# Reading a nanobody interface with a bacterial DNA-binding domain

The target was a bacterial protein containing a methylated-DNA-[protein]-cysteine S-methyltransferase DNA binding domain. Its site was a largely helical surface bordered by loops, and the binder was a 118-residue nanobody.

Target sequence: MKSINSRSTPLVYQFLLQIPKGKVVTYGMIAKQIGCKSARLIGNILHQNPNPQKFPCYKVVNAEGKIAINYAYGGKKEQIKRLKKDGIEVKNDKVNLKKYLWTPKM

Starting nanobody: EVQLVESGGGLVQPGGSLTLSCAASGSISSNGYMAWYRQAPGKKRELVAGIIGDVPIDYMDSVKGRFTISRDNAKNSVYLQMNSLRAEDTAVYYCAALVFGPGIKEYWGQGTLVTVSS

The target's helices supplied Arg7, Pro10, Leu11, Tyr13, Gln14, Phe15, Gln33 and Ile34, while one loop added Pro50, Asn51, Lys54 and Phe55. Numbering ran sequentially along each chain, without an antibody scheme. All structures and binding outcomes were computed predictions, not measurements.

## 1. Y33D and E106S

This mutant carried Y33D and E106S and was predicted to bind far more loosely than the start, the initial running best. In CDR1, Tyr33 had rested on target Pro10 and made a backbone hydrogen bond with Gln14, while Glu106 in CDR3 had formed a salt bridge with target Arg7. The mutant could not be placed reliably, but losing both a ring and a charge pair was a plausible cause.

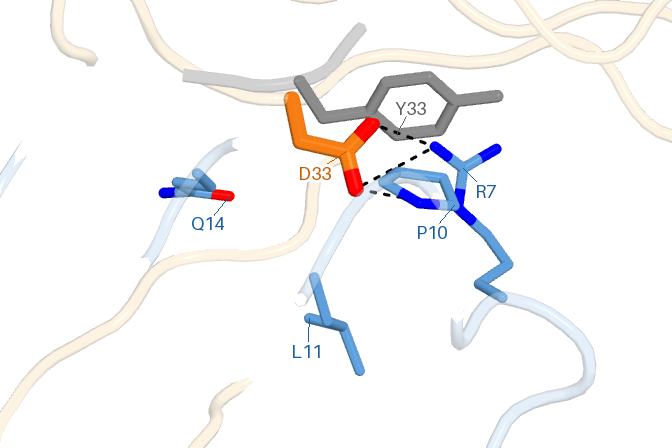
Y33D, with the old side chain gray, the new one orange, and target Arg7, Pro10, Leu11 and Gln14 blue. Here and below, any dashes link polar atoms that lie close in one sampled model; a bond that most other predictions lack is treated as absent in the text.

## 2. V55Q and E106Q

What V55Q and E106Q did to predicted binding was weaken it. Val55 in CDR2 had lain against target Lys54 and Phe55. No dependable complex emerged, though glutamine would bring polarity to that contact and remove the binder's charge opposite target Arg7.

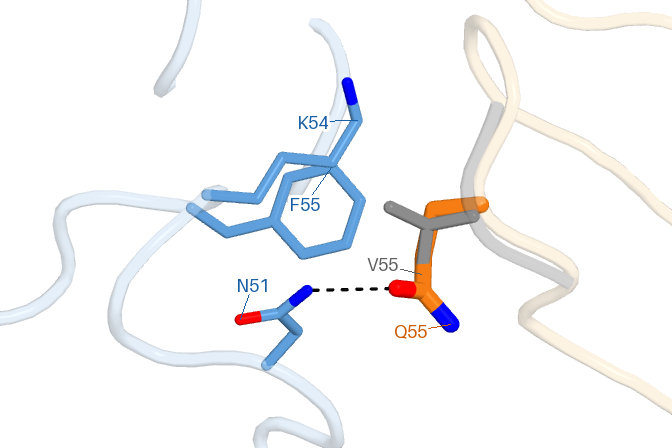
V55Q beside target Asn51, Lys54 and Phe55.

## 3. I52F and I57F

Relative to the running best, I52F and I57F made the modelled interaction far weaker. In CDR2, Ile52 had nestled among target Pro10, Tyr13 and Phe55, and Ile57 had met target Pro10 and Pro50. Two rigid rings may have overfilled this space, although their positions remained uncertain.

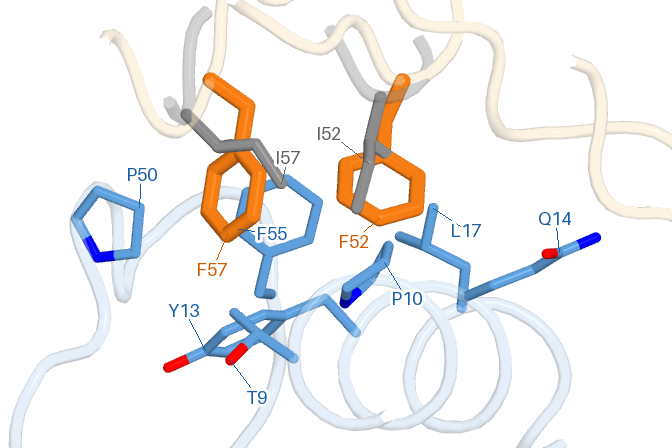
I52F and I57F near target Pro10, Tyr13, Pro50 and Phe55.

## 4. Y33A and D54A

The mutant with Y33A and D54A was predicted to perform worse than the running best. Alanines replaced the binder's ring over target Pro10 and its CDR2 salt bridge partner for target Lys54. Either loss could have mattered, and no trustworthy structure was obtained.

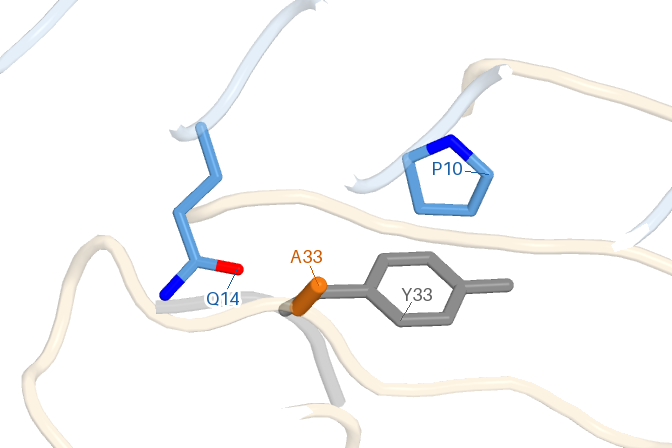
Y33A with target Pro10 and Gln14.

## 5. D54N and F100S

D54N and F100S came next, giving a looser predicted binder. Phe100 in CDR3 had covered target Leu11, Gln14 and Phe15. The new arrangement was unresolved, but small, polar serine probably covered that patch poorly, and neutral asparagine could not sustain the salt bridge to target Lys54.

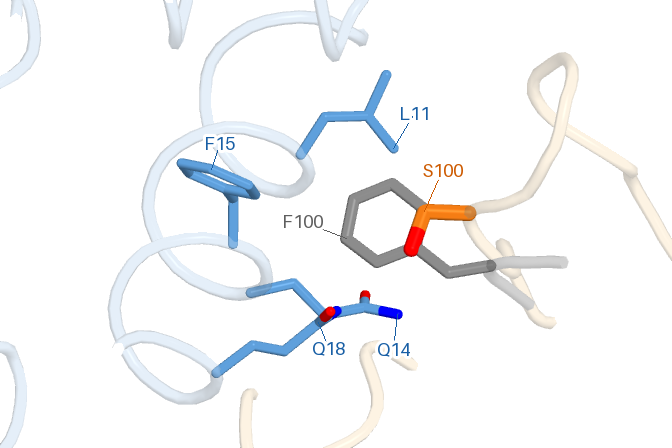
F100S laid onto the earlier design's pose, with target Leu11, Gln14, Phe15 and Gln18.

## 6. I52L and D58R

Together, I52L and D58R weakened computed binding. Asp58 in CDR2 had made no lasting target contact. Leucine branches differently from isoleucine and may have fitted target Pro10, Tyr13 and Phe55 less well. With no reliable model, the charge reversal remained a suspect too.

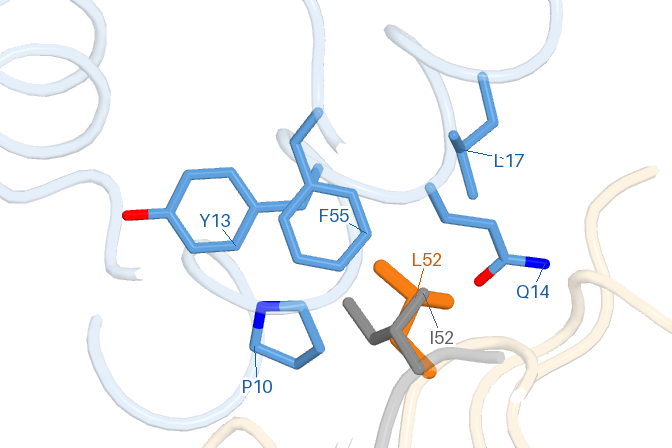
I52L among target Pro10, Tyr13, Gln14 and Phe55.

## 7. I52V and F100Y

I52V and F100Y made the predicted interaction neither stronger nor weaker. Binder Val52 kept isoleucine's partners and added target Gln14. Binder Tyr100 hydrogen-bonded to the backbone of target Leu11 but left Phe15, and binder Leu98 lost its backbone hydrogen bond with target Gln14. Gains and losses apparently balanced, and the start remained the running best.

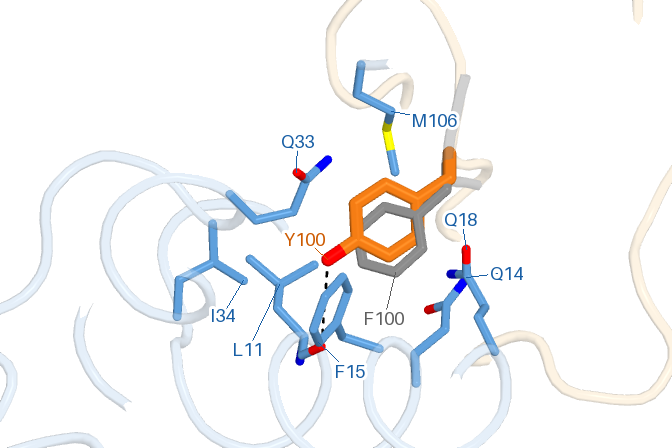
F100Y facing target Leu11, Gln14 and Phe15.

## 8. G32L and V55Y

The mutant with G32L and V55Y performed better in the prediction and became the running best. Binder Tyr55 retained valine's contacts with target Lys54 and Phe55 and reached Pro50 and Asn51. Binder Ile57 also gained target Tyr13, and binder Phe100 gained target Gln33. Leu32 in CDR1, like glycine, only grazed target Gln14. Broader loop coverage seemed the likelier explanation, though neither edit was tested alone.

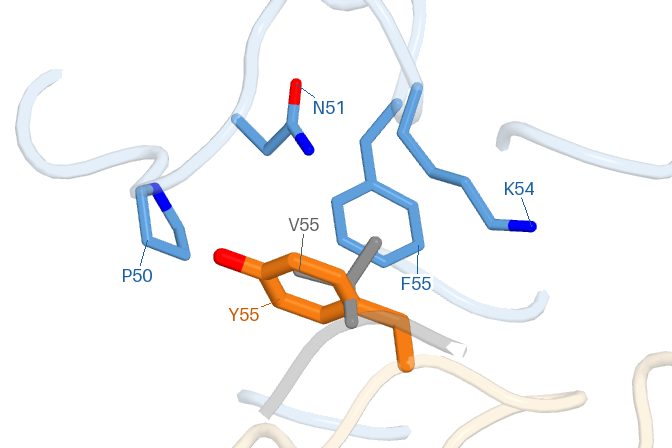
V55Y against target Pro50, Asn51, Lys54 and Phe55.

## 9. V99I and F100L

With V99I and F100L, the binder was predicted to hold about as tightly as the running best, so neither was kept. In CDR3, Ile99 brushed target Gln14, while Leu100 preserved most of the ring's packing and made a backbone hydrogen bond with that glutamine. Binder Gly101 and Pro102 gained target Gln33 and Met106, respectively. Perhaps offsetting this, binder Tyr33 lost its bond with target Gln14, and binder Ile57 left target Pro50.

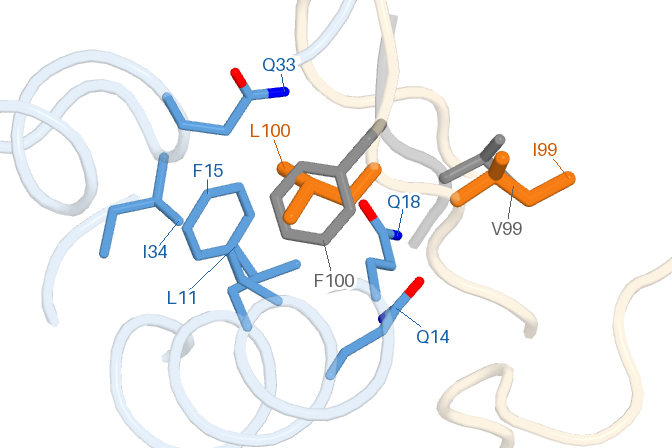
F100L and V99I near target Leu11, Gln14, Phe15 and Gln33.

## 10. I52A and Y55F

What I52A and Y55F did to modelled binding was weaken it greatly. Alanine removed most of the side chain that had met target Pro10, Tyr13 and Phe55, whereas the binder's ring at 55 lost only a hydroxyl. A cavity at binder position 52 was plausible, but no credible complex was available to show it.

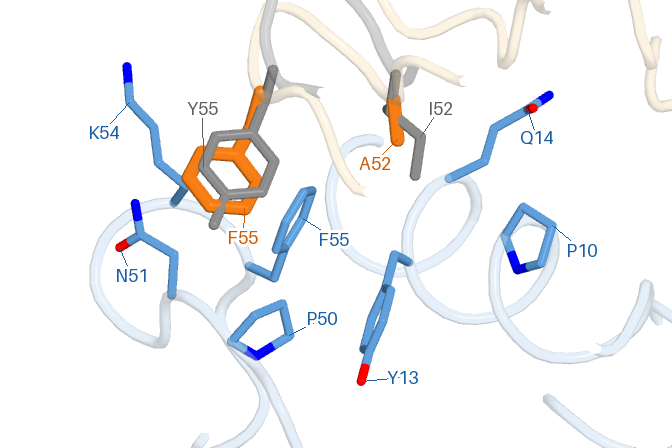
Y55F and I52A with target Pro10, Tyr13, Asn51, Lys54 and Phe55.

## 11. Y33H and F100I

Relative to the running best, Y33H and F100I made the predicted interaction weaker. Binder His33 stayed on target Pro10 but lacked the backbone hydrogen bond with Gln14, and binder Ile100 fell short of target Ile34. Binder Ile57 also lost target Pro50 and Phe55, suggesting that the disturbance spread to CDR2.

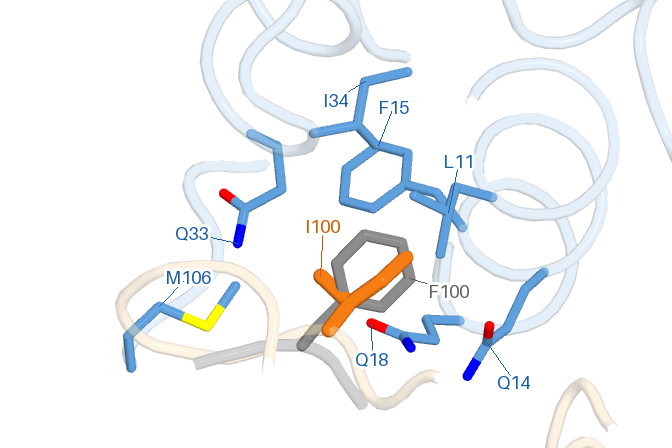
F100I beside target Leu11, Phe15, Gln33 and Ile34.

## 12. L98W and E106D

The mutant with L98W and E106D was predicted to outperform the running best, and both edits were carried forward. Like leucine, Trp98 in CDR3 lay against target Arg7 and Leu11 and made a backbone hydrogen bond with Gln14. The shorter binder Asp106 lost the salt bridge to target Arg7. These contacts did not explain the gain, although tryptophan may have buried the same partners more fully.

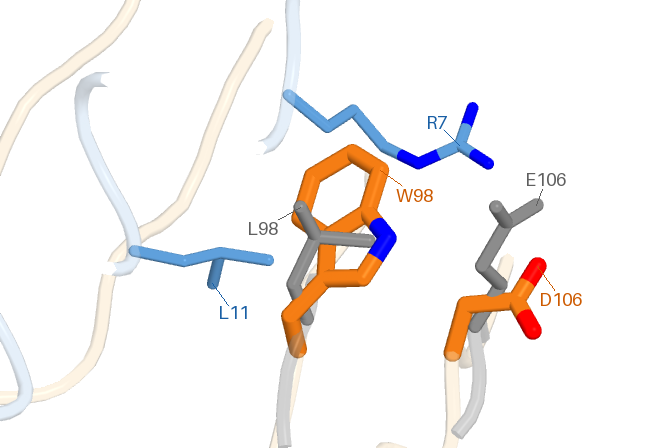
L98W and E106D near target Arg7 and Leu11.

## 13. F100L and D106E

F100L and D106E yielded a tighter predicted binder, which became the running best. Binder Leu100 kept target Leu11, Gln14 and Phe15 but gave up Gln33 and Ile34, while binder Gly101 gained a backbone hydrogen bond with target Gln33. The restored binder Glu106 only skimmed target Arg7. Leucine may have let CDR3 settle, but it had brought no net gain alongside V99I, so the credit remained uncertain.

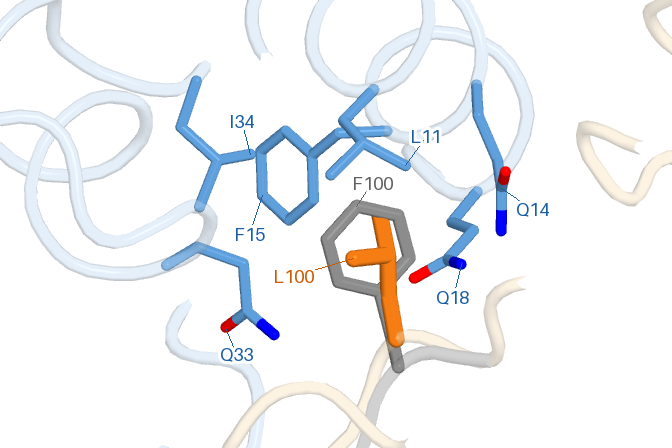
F100L with target Leu11, Gln14, Phe15 and Gln33.

## 14. L32S and Y55I

The effect of L32S and Y55I was to weaken predicted binding. Binder position 32 remained marginal to target Gln14. Binder Ile55 lost tyrosine's contact with target Asn51, and binder Asp54 lost its salt bridge to target Lys54, suggesting that tyrosine had helped seat CDR2.

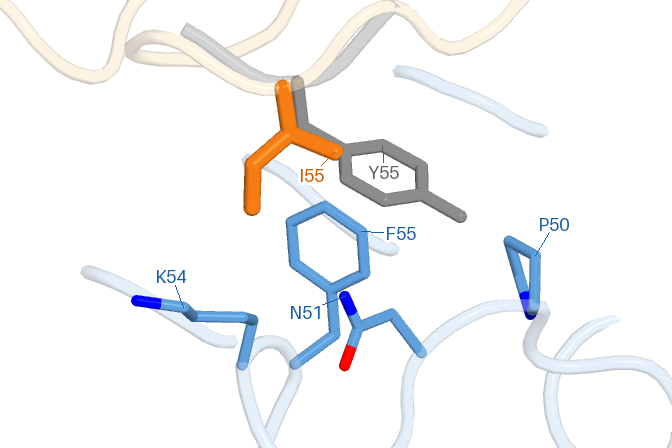
Y55I beside target Pro50, Asn51, Lys54 and Phe55.

## 15. Y33R and I57R

Y33R and I57R made the computed interaction far weaker than that of the running best. Binder Tyr33 had covered target Pro10 and Leu11, and binder Ile57 had met target Tyr13, Pro50 and Phe55. The mutant found no convincing placement, perhaps because burying charges against these largely nonpolar surfaces was costly.

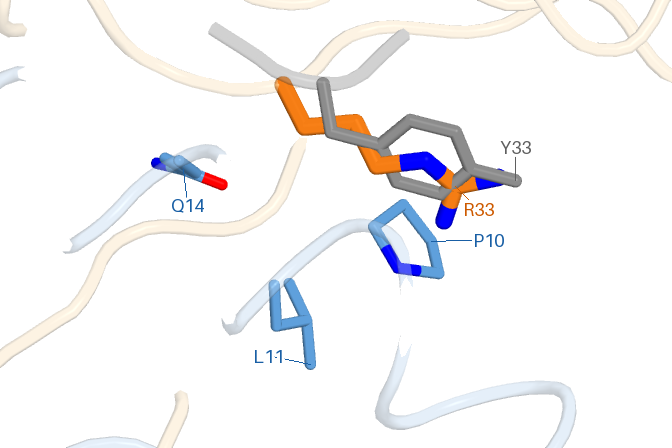
Y33R near target Pro10, Leu11 and Gln14.

## 16. Y55W and L100F

The mutant with Y55W and L100F was predicted to perform worse than the running best. Binder Trp55 merely kept tyrosine's partners, while binder Phe100 added target Gln18, Gln33 and Ile34. However, binder Tyr33 left target Leu11, and binder Gly101 lost its bond with target Gln33. The added bulk may have displaced more useful interactions.

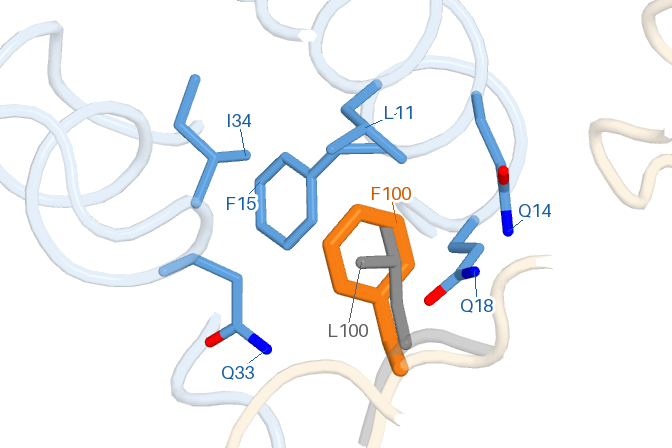
L100F among target Leu11, Phe15, Gln18, Gln33 and Ile34.

## What this target wanted from a binder

Mutant 13 was the overall best, carrying G32L, V55Y, L98W and F100L. It was predicted to bind far better than the start, with moderate confidence in its modelled interface.

Final nanobody: EVQLVESGGGLVQPGGSLTLSCAASGSISSNLYMAWYRQAPGKKRELVAGIIGDYPIDYMDSVKGRFTISRDNAKNSVYLQMNSLRAEDTAVYYCAAWVLGPGIKEYWGQGTLVTVSS

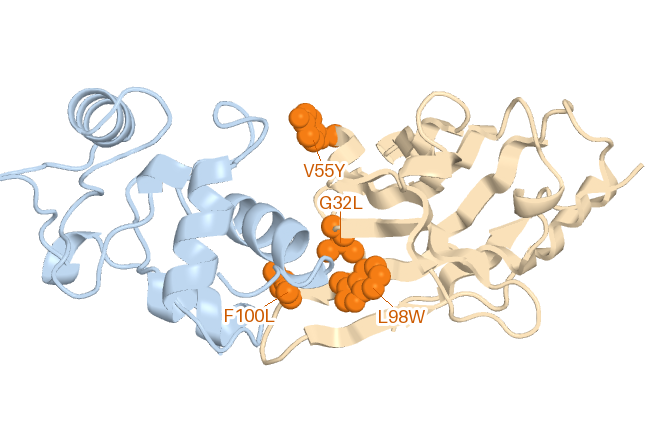
The final complex, with the target pale blue, the binder pale orange and side chains differing from the start as orange spheres.

Because edits came in pairs, preferences at single positions were inferences. Around target Pro10, Tyr13 and Phe55, the predictions favored binder Tyr33 and compact, branched side chains at 52 and 57, with isoleucine at both and valine apparently tolerated at 52. Along the target loop, they favored binder Tyr55 beside an acidic Asp54 paired with target Lys54.

Around target Leu11, they favored a hydrophobic CDR3 with Trp98, Leu100 and Ile104, supported by backbone hydrogen bonds with target Gln14 and Gln33. A salt bridge to target Arg7 appeared dispensable, and in the final model that arginine met binder Trp98 and hydrogen-bonded to framework Tyr37.

The predictions disfavored mutants that put charged or small polar side chains on the nonpolar patches, cut binder position 33 or 52 to alanine, or placed rings at both 52 and 57. They favored side chains that fitted each patch while leaving neighboring interactions intact.